# Mutating a nanobody against a NifB/NifX family protein

The target is a NifB/NifX family molybdenum-iron cluster-binding protein from Heimdallarchaeum.

Target sequence: MKIGIPIDERSEDAPISSRFGRALYYLIYDLETKKYEYHENPSAMARGGAGVKASEFLASQGVKAVIAPRVGPNAEQVLRTSNITIYKGQIEPWKNLIEKLEKNKIKTV

Starting nanobody, numbered sequentially rather than by an antibody scheme: EVQLVESGGGLVQAGESLRLSCAASGSIADALLVGWYRQPPGKQREGVAAILKDGVLMYAESVKGRFAISKANAKNTVYLQMNSLRPEDTAVYYCKVRFRYGEYWGQGTQVTVSS

Modelled complex:
């Protein structure tokens, strides 16, 4: 099961981004293998539709859940129609949020 | 609070070059992104070029090969070299600096490219 996380820095202590669609990167974490990778967000500077494009990108990568502090309504609709669960995470290091998710400590939206 | 001041805009002919500068009132070394955005007449603001904190460069497809972004850390200044300008590049160009806690924009500089 792959988790998508918006981030703006490529480090283990990076807080998650306050911006879902315009985050500079997405971290994709595999809960089964414990492996992860960073992806540059091609839509970070897009004229419009960044959240929708980000949602489509994450779906194309096989992501089944995202952790974000907020997701706009258009992005939320794309995520839901792609069967991607939305967890509401506070702004804190992404690695802490993965630990909380594994312990069922993050509520869904 | 960081203040950003753009300069170097103006009126030029198609095919000519301009260099934009953006002076920041404080350090940009910890910025997650320093970059240039533009707003063409009657259109939404769009990204042009950016330097991310880890050195990644981003360019809009419409400017790749023609524009080059750079920065001078010691001067807290971001530059945009614009070569082979086209009438479609006509816009107000804005400097942007983004930190973890927020972002700052300049007031913009007009670039007009006549055919």
């Amino acid at each position: 099961m792959k988790i998508g996380i918006p981030i703006d820095e490529r480090s283990e202590d990076a807080p998650i981004s306050s911006r879902f669609g315009r985050a500079l990167y997405y971290l994709i974490y595999d809960l089964e293998t414990k492996k992860y990778e960073y992806h540059e967000n091609p839509s970070a500077m897009a004229r419009g539709g960044a959240g929708v494009k980000a949602s489509e990108f994450l779906a194309s990568q096989g992501v089944k859940a995202v952790i974000a502090p907020r997701v706009g309504p258009n992005a939320e609709q794309v995520l839901r129609t792609s069967n991607i669960t939305i967890y509401k995470g506070q702004i804190e290091p992404w690695k802490n949020l993965i630990e909380k998710l594994e312990k069922n400590k993050i509520k869904t939206v | 609070e960081v203040q950003l001041v753009e300069s170097g805009g103006g009126l030029v002919q198609a095919g000519e070059s301009l260099r934009l500068s953006c002076a920041a009132s404080g350090s940009i070394a910890d910025a997650l992104l320093v970059g240039w955005y533009r707003q063409p007449p009657g259109k939404q603001r769009e990204g042009v070029a950016a330097i991310l904190k880890d050195g990644v460069l981003m360019y809009a497809e419409s400017v790749k090969g023609r524009f080059a972004i750079s920065k001078a850390n010691a001067k807290n200044t971001v530059y945009l070299q614009m070569n082979s300008l086209r009438p479609e590049d006509t816009a107000v160009y804005y400097c942007k600096v983004r930190f973890r806690y927020g972002e700052y924009w300049g007031q913009g500089t007009q670039v007009t490219v006549s055919s």

Every structure described here, and every gain, loss or lack of change, is computed rather than measured.

1. Q: What does p.Lys53Thr do in the nanobody's CDR2? A: It is predicted to be damaging relative to the starting design. Lys53 forms a salt bridge with target Glu9, whereas the short, neutral threonine finds no lasting partner. Two framework contacts also disappear: Gln44 against target Arg47, and the backbone hydrogen bond from Gly47 to target Met45. The lysine stays.

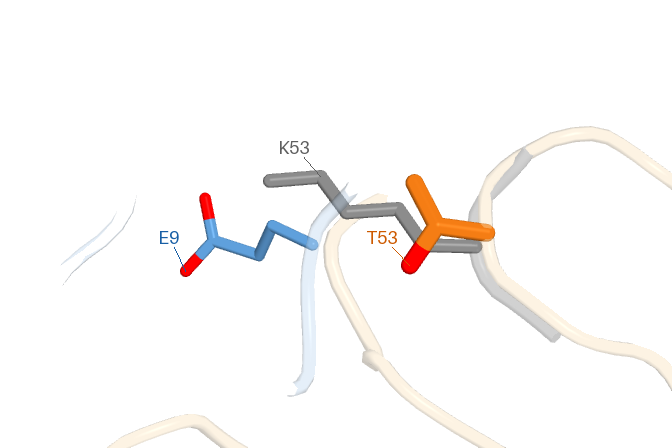
Close-up of p.Lys53Thr beside target Glu9, with the old side chain in gray, the new one in orange and the target in blue. In every panel, a dashed line is a polar contact in that particular model; the description keeps to bonds found in a majority of the models.

2. Q: How does p.Leu32Val fare in CDR1? A: This mutation is also predicted to be damaging, so leucine is kept. Both side chains rest against target Asp8 and Glu9. The variant even adds contacts in CDR3, where Arg100 pairs with target Asp13 and Tyr101 meets target Pro15 and Ile91. The contacts do not explain the decline.

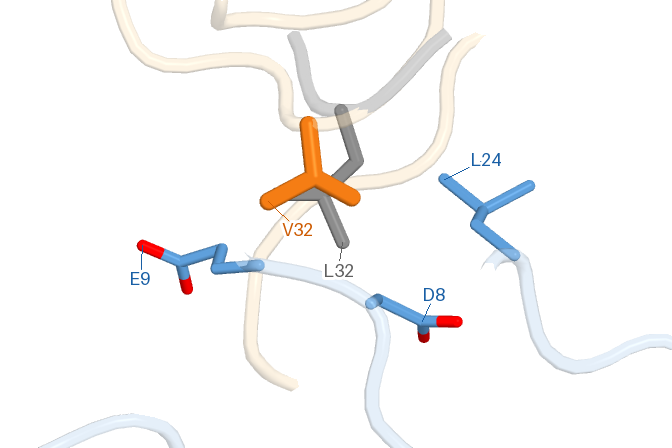
The p.Leu32Val site, with target Asp8, Glu9 and Leu24.

3. Q: What happens when p.Arg98Glu reverses a charge in CDR3? A: The reversal is predicted to be severely damaging and is dropped. Arg98 makes a salt bridge to target Asp8, hydrogen bonds to the backbone of target Arg22 and lies against target Arg19 despite their shared charge. The variant cannot be placed reliably on the target. Glutamate might seem a good partner for Arg19, but it probably sacrifices both polar links and repels Asp8.

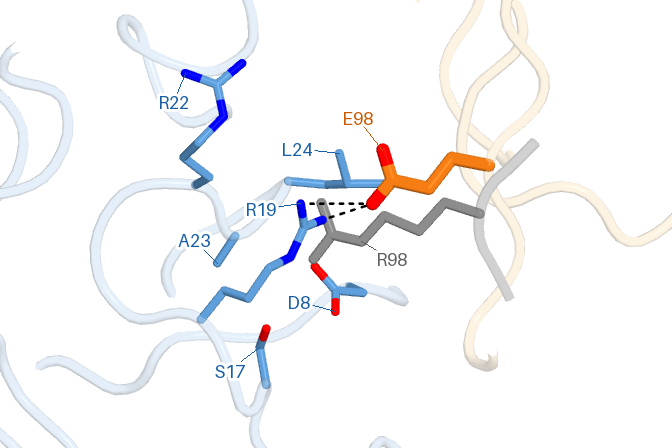
A view of p.Arg98Glu among target Asp8, Ser17, Arg19, Arg22, Ala23 and Leu24.

4. Q: What about p.Asp54Gln in CDR2? A: It is predicted to be damaging, and aspartate remains. Asp54 has a salt bridge with target Arg10 and a hydrogen bond to target Tyr25. Glutamine preserves the hydrogen bond and still touches Arg10, but has no charge to offer it. That may contribute, as may two losses elsewhere: Gln44 leaves target Arg47, and Arg98 releases the backbone of target Arg22.

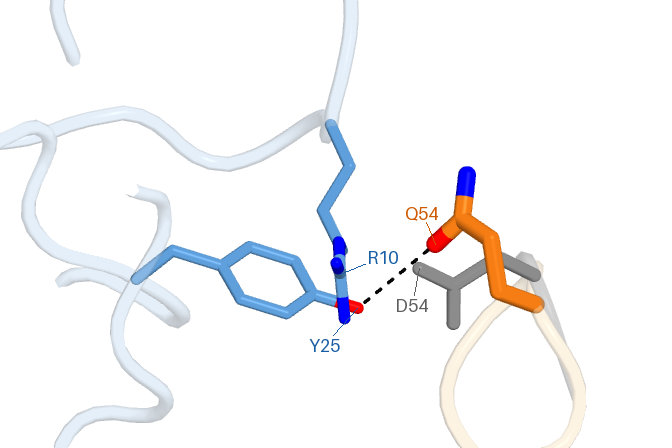
Target Arg10 and Tyr25 around p.Asp54Gln.

5. Q: What comes of combining p.Leu33Ala, p.Leu52Trp, p.Asp54Asn and p.Arg98Glu across the three CDRs? A: The set is predicted to be highly damaging and is discarded. In the starting design, Leu33 and Leu52 both cover target Leu24, while Asp54 and Arg98 supply salt bridges. The variant shrinks one leucine, enlarges the other and alters both charges, leaving no dependable binding geometry. The reversal at 98 could be enough, given its effect alone, but the other contributions cannot be separated.

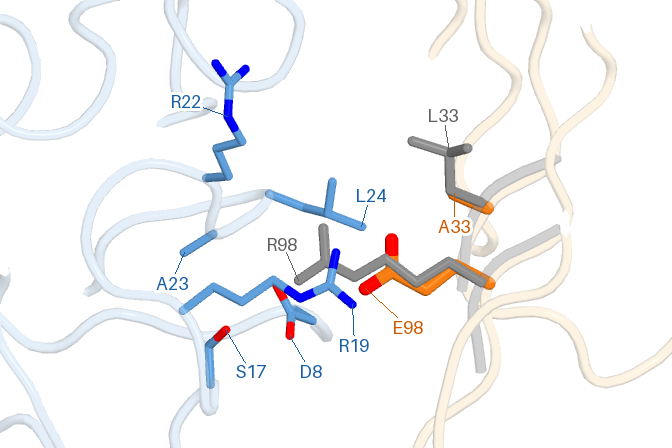
The p.Arg98Glu and p.Leu33Ala sites, overlaid on the earlier design's pose, near target Asp8, Arg19, Arg22 and Leu24.

6. Q: How does the hydrophobic substitution p.Asp54Leu perform? A: A damaging effect is predicted, so it is not kept. Leucine can reproduce neither the salt bridge to target Arg10 nor the hydrogen bond to target Tyr25, and it makes no consistent contact of its own. Nanobody Gln44, Gly47 and Arg98 also lose their respective links to target Arg47, Met45 and Arg22, suggesting that the disturbance spreads beyond CDR2.

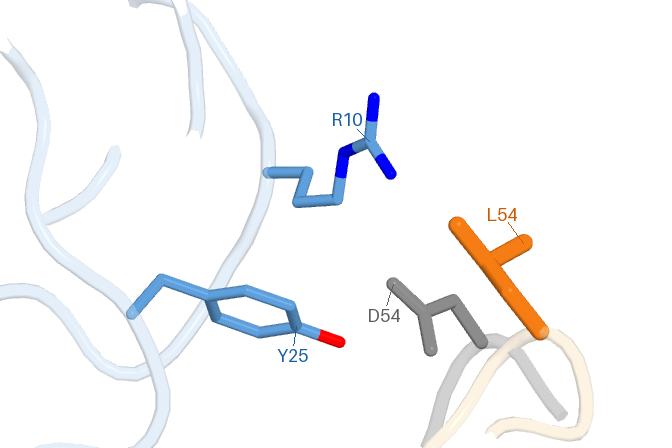
Close-up of p.Asp54Leu with target Arg10 and Tyr25.

7. Q: What does an aromatic ring do in CDR2, through p.Leu52Tyr? A: It is predicted to be strongly damaging, and the starting design stands. Leu52 nestles against target Leu24 and Tyr25, while with tyrosine the nanobody's placement becomes uncertain. A plausible reading is that this hydrophobic patch suits a compact aliphatic side chain better than a larger, rigid ring.

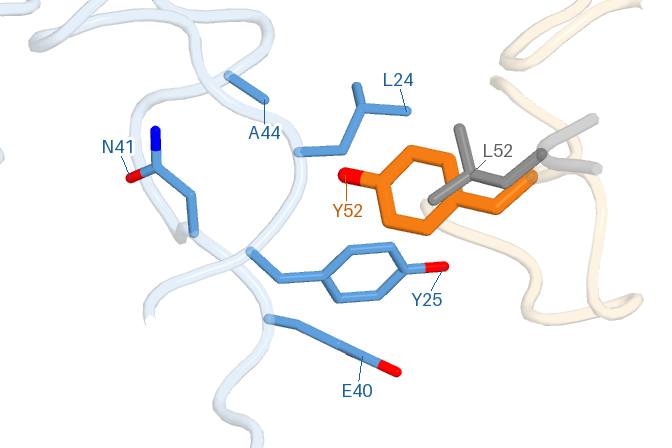
The p.Leu52Tyr site, with target Leu24, Tyr25, Glu40, Asn41 and Ala44.

8. Q: What is the effect of p.Arg100Tyr in CDR3? A: It is predicted to be advantageous, and this variant becomes the best design so far. Arg100 forms a salt bridge with target Glu9 and leans on target Pro15. Tyrosine replaces the bridge with a hydrogen bond and lies against both residues. Aromatic rings often sit well on proline, so better packing may outweigh the lost charge pair.

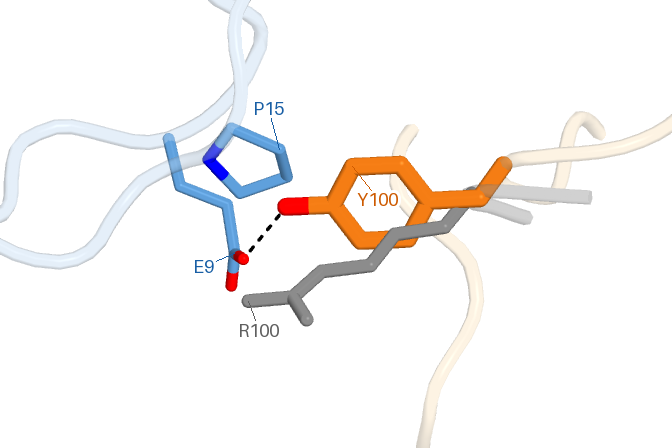
Target Glu9 and Pro15 beside p.Arg100Tyr.

9. Q: With Tyr100 in place, how does p.Arg98Gln fare? A: The mutation is predicted to be damaging and is set aside. Glutamine only grazes target Asp8 and Arg19, giving up arginine's salt bridge and its hydrogen bond to target Arg22. In the framework, Tyr37 loses target Met45, and Lys43 approaches the similarly charged target Arg47. Relieving the repulsion from Arg19 apparently does not cover these costs.

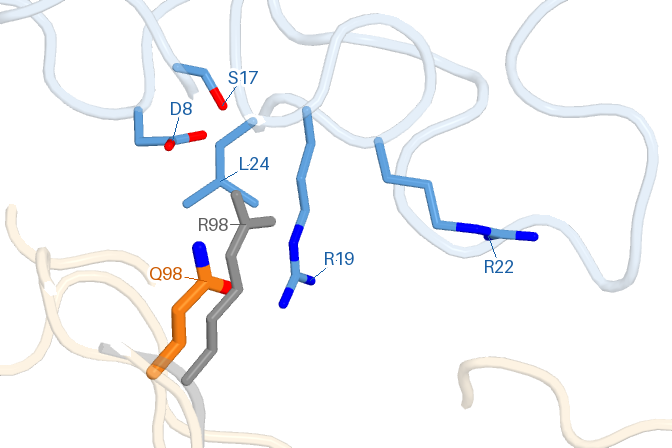
A view of p.Arg98Gln among target Asp8, Ser17, Arg19, Arg22 and Leu24.

10. Q: What happens when p.Tyr101Gly removes a CDR3 side chain? A: The removal is predicted to be advantageous, so Gly101 joins Tyr100 in the best design so far. Neither residue at 101 holds a persistent contact with the target, so the contacts offer no explanation. Glycine allows unusual backbone angles and might help the loop position Tyr100, but that is conjecture.

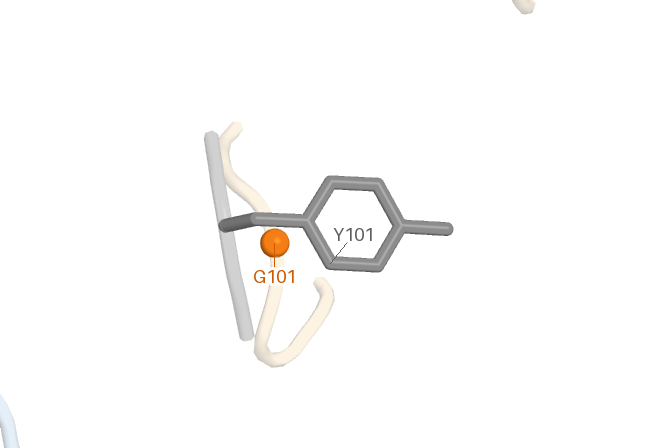
Close-up of p.Tyr101Gly, with no target residue near enough to draw.

11. Q: What does shortening a CDR3 acid with p.Glu103Asp do? A: It is predicted to be tolerated, with about the same result, and the best design so far retains Glu103. Either acid forms a salt bridge with target Arg19, which suggests that side-chain length matters little here. Meanwhile, nanobody Lys43 comes to rest on target Arg47, and nanobody Lys96 is no longer close to Arg19, without evident net benefit.

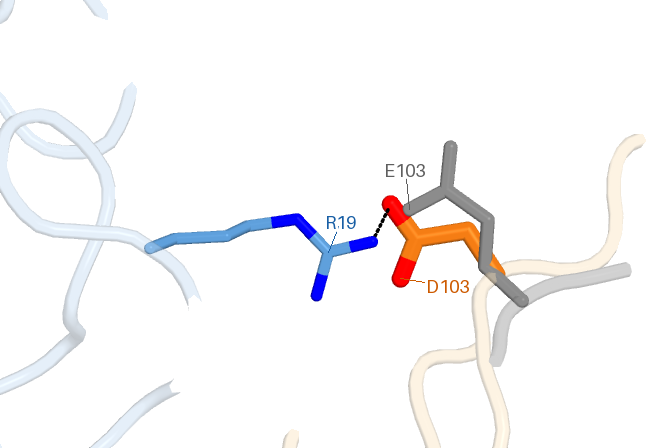
The p.Glu103Asp site beside target Arg19.

12. Q: How do p.Leu32Phe, p.Asp54Ile, p.Tyr100Phe and p.Glu103Phe behave together? A: They are predicted to be severely damaging, and none is carried forward. Beyond adding bulk at 32, next to target Asp8, they strip away the polar groups that engage target Arg10 and Tyr25 from 54, Glu9 from 100 and Arg19 from 103. No trustworthy complex emerges. Hydrophobic replacements probably suit this charged surface poorly, though no single mutation can be blamed.

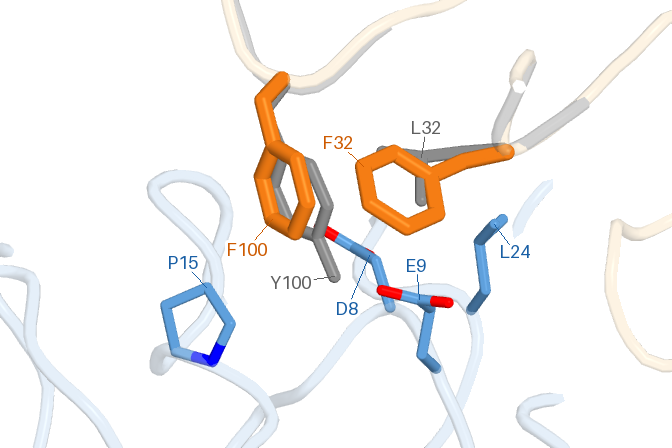
The p.Tyr100Phe and p.Leu32Phe sites, superimposed on the earlier design's pose, with target Asp8, Glu9, Pro15 and Leu24.

13. Q: What follows from p.Tyr100Pro? A: A strongly damaging effect is predicted, so tyrosine stays. Proline keeps neither the hydrogen bond to target Glu9 nor the packing against Glu9 and Pro15, and nanobody Lys53 also stops resting against Glu9. Proline lacks tyrosine's reach and hydroxyl, and its constrained backbone may reshape CDR3 as well.

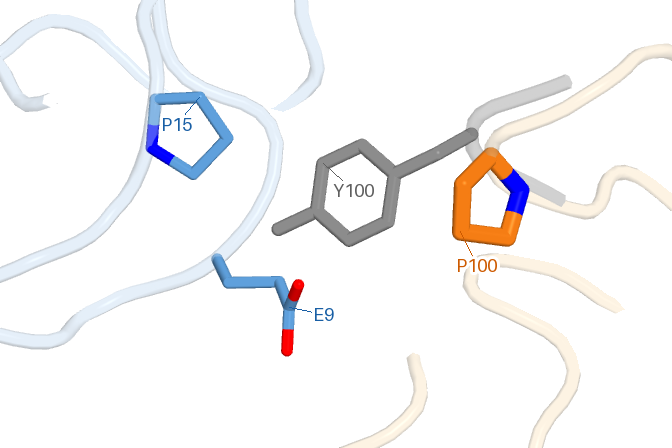
Close-up of p.Tyr100Pro with target Glu9 and Pro15.

14. Q: What if p.Tyr100Arg restores the original residue? A: The reversion is predicted to be highly damaging and is not adopted. Arginine regains its salt bridge with target Glu9 and touches target Pro15, but the packing against Glu9 from both Tyr100 and Lys53 is gone. This supports the idea that close fit matters more than charge at 100. The loss exceeds the gain in variant 8, perhaps because the neighbor is now Gly101.

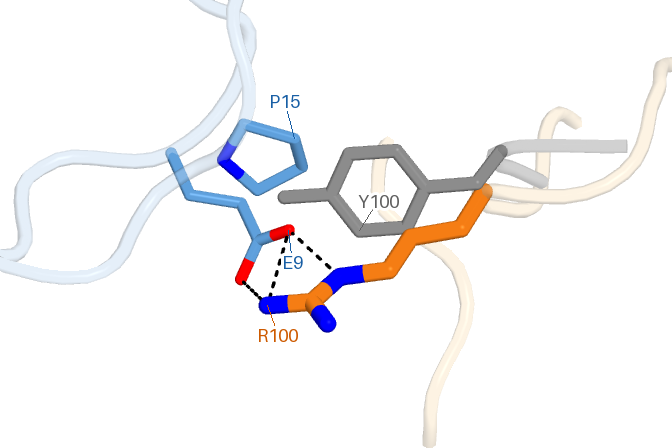
Target Glu9 and Pro15 around p.Tyr100Arg.

15. Q: What is the joint effect of p.Ala29Ser, p.Val56Tyr, p.Arg98Gln and p.Glu103Asp? A: The combination is predicted to be advantageous, and all four enter the best design so far. Position 29 in CDR1 has no regular target partner before or after. In CDR2, Tyr56 takes over valine's contact with target Glu40, while Asp54 loses its salt bridge to target Arg10 and sits near the like-charged Glu40. Gln98 merely brushes target Asp8, Arg19 and Leu24, and Asp103 maintains the bridge to Arg19. Alone, p.Arg98Gln is predicted to be damaging and p.Glu103Asp tolerated, so the gain may come from the larger surface of Tyr56, from Ser29 or from interplay among the four. No variant isolates the cause.

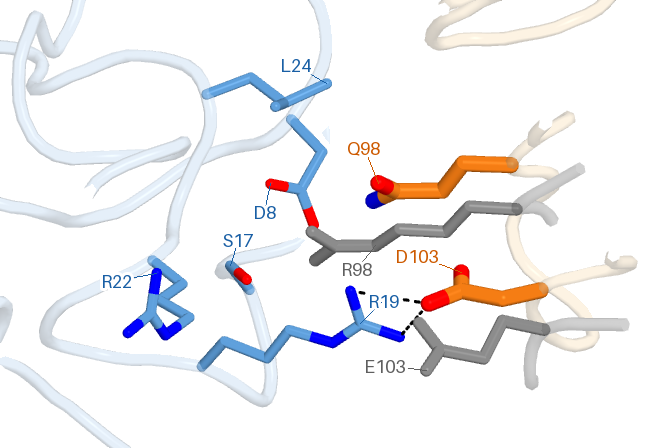
The p.Arg98Gln and p.Glu103Asp sites, with target Asp8, Ser17, Arg19, Arg22 and Leu24.

16. Q: How does CDR2 respond to p.Leu52Phe, p.Asp54Asn, p.Tyr56Ile and p.Tyr59Trp? A: This set is predicted to be severely damaging and is dropped. Beforehand, Leu52 covers target Leu24 and Tyr25, Asp54 hydrogen bonds to that tyrosine, Tyr56 meets target Glu40, and Tyr59 skims target Met45. Afterward, the complex is too uncertain to read. An aromatic residue at 52 is a suspect, as in variants 5 and 7, but the other mutations may contribute.

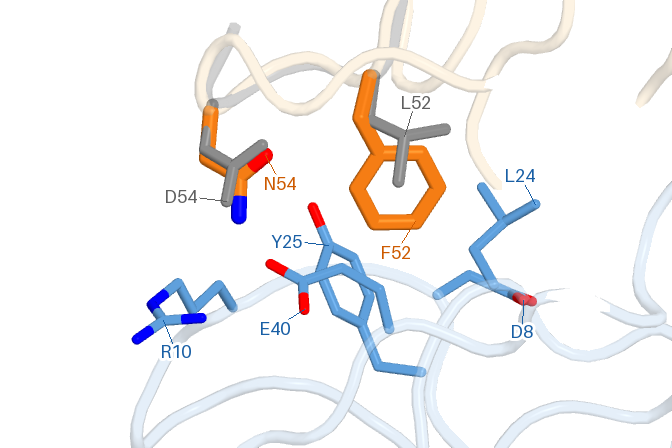
The p.Leu52Phe and p.Asp54Asn sites, overlaid on the earlier design's pose, with target Asp8, Arg10, Leu24, Tyr25 and Glu40.

The overall best is variant 15, which carries p.Ala29Ser, p.Val56Tyr, p.Arg98Gln, p.Arg100Tyr, p.Tyr101Gly and p.Glu103Asp. It is predicted to be far better than the start, and its interface is modelled with confidence.

Final sequence: EVQLVESGGGLVQAGESLRLSCAASGSISDALLVGWYRQPPGKQREGVAAILKDGYLMYAESVKGRFAISKANAKNTVYLQMNSLRPEDTAVYYCKVQFYGGDYWGQGTQVTVSS

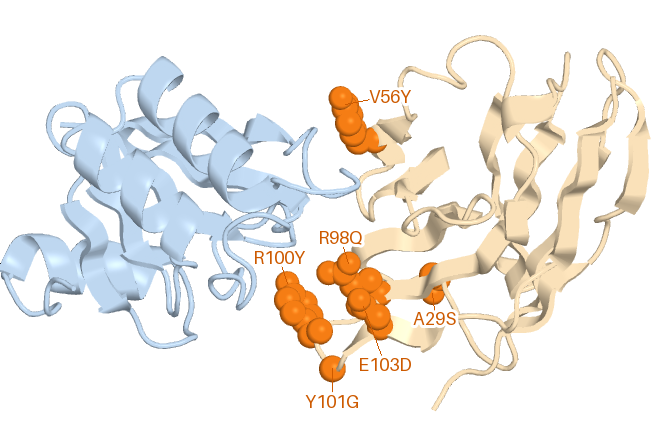
The whole final complex, with the target in pale blue, the nanobody in pale orange and side chains that differ from the start as orange spheres.

For this target, the predictions favor a compact hydrophobic patch supported by polar contacts. Nanobody Leu33 and Leu52 cover target Leu24, and Leu32 is preferred to valine beside target Asp8. Target Glu9 is best served by a positive Lys53 together with Tyr100, which also lies against target Pro15 and does better with glycine next to it. Either acid at 103 pairs with target Arg19. Aspartate is the best residue tried at 54, where it hydrogen bonds to target Tyr25, although its bridge to target Arg10 appears dispensable. Tyr56 meets target Glu40, Met58 meets target Pro42 and Met45, and framework Gln44, Glu46 and Gly47 engage the target's loop at Met45 and Arg47, though none of these positions is tested alone.

The predictions argue against aromatic rings at 52, hydrophobic residues at 54, glutamate at 98, proline or arginine at 100, and removing several polar contacts at once. At 98 they prefer arginine to glutamine as a single change, and support glutamine only alongside the mutations that accompany it in the best design.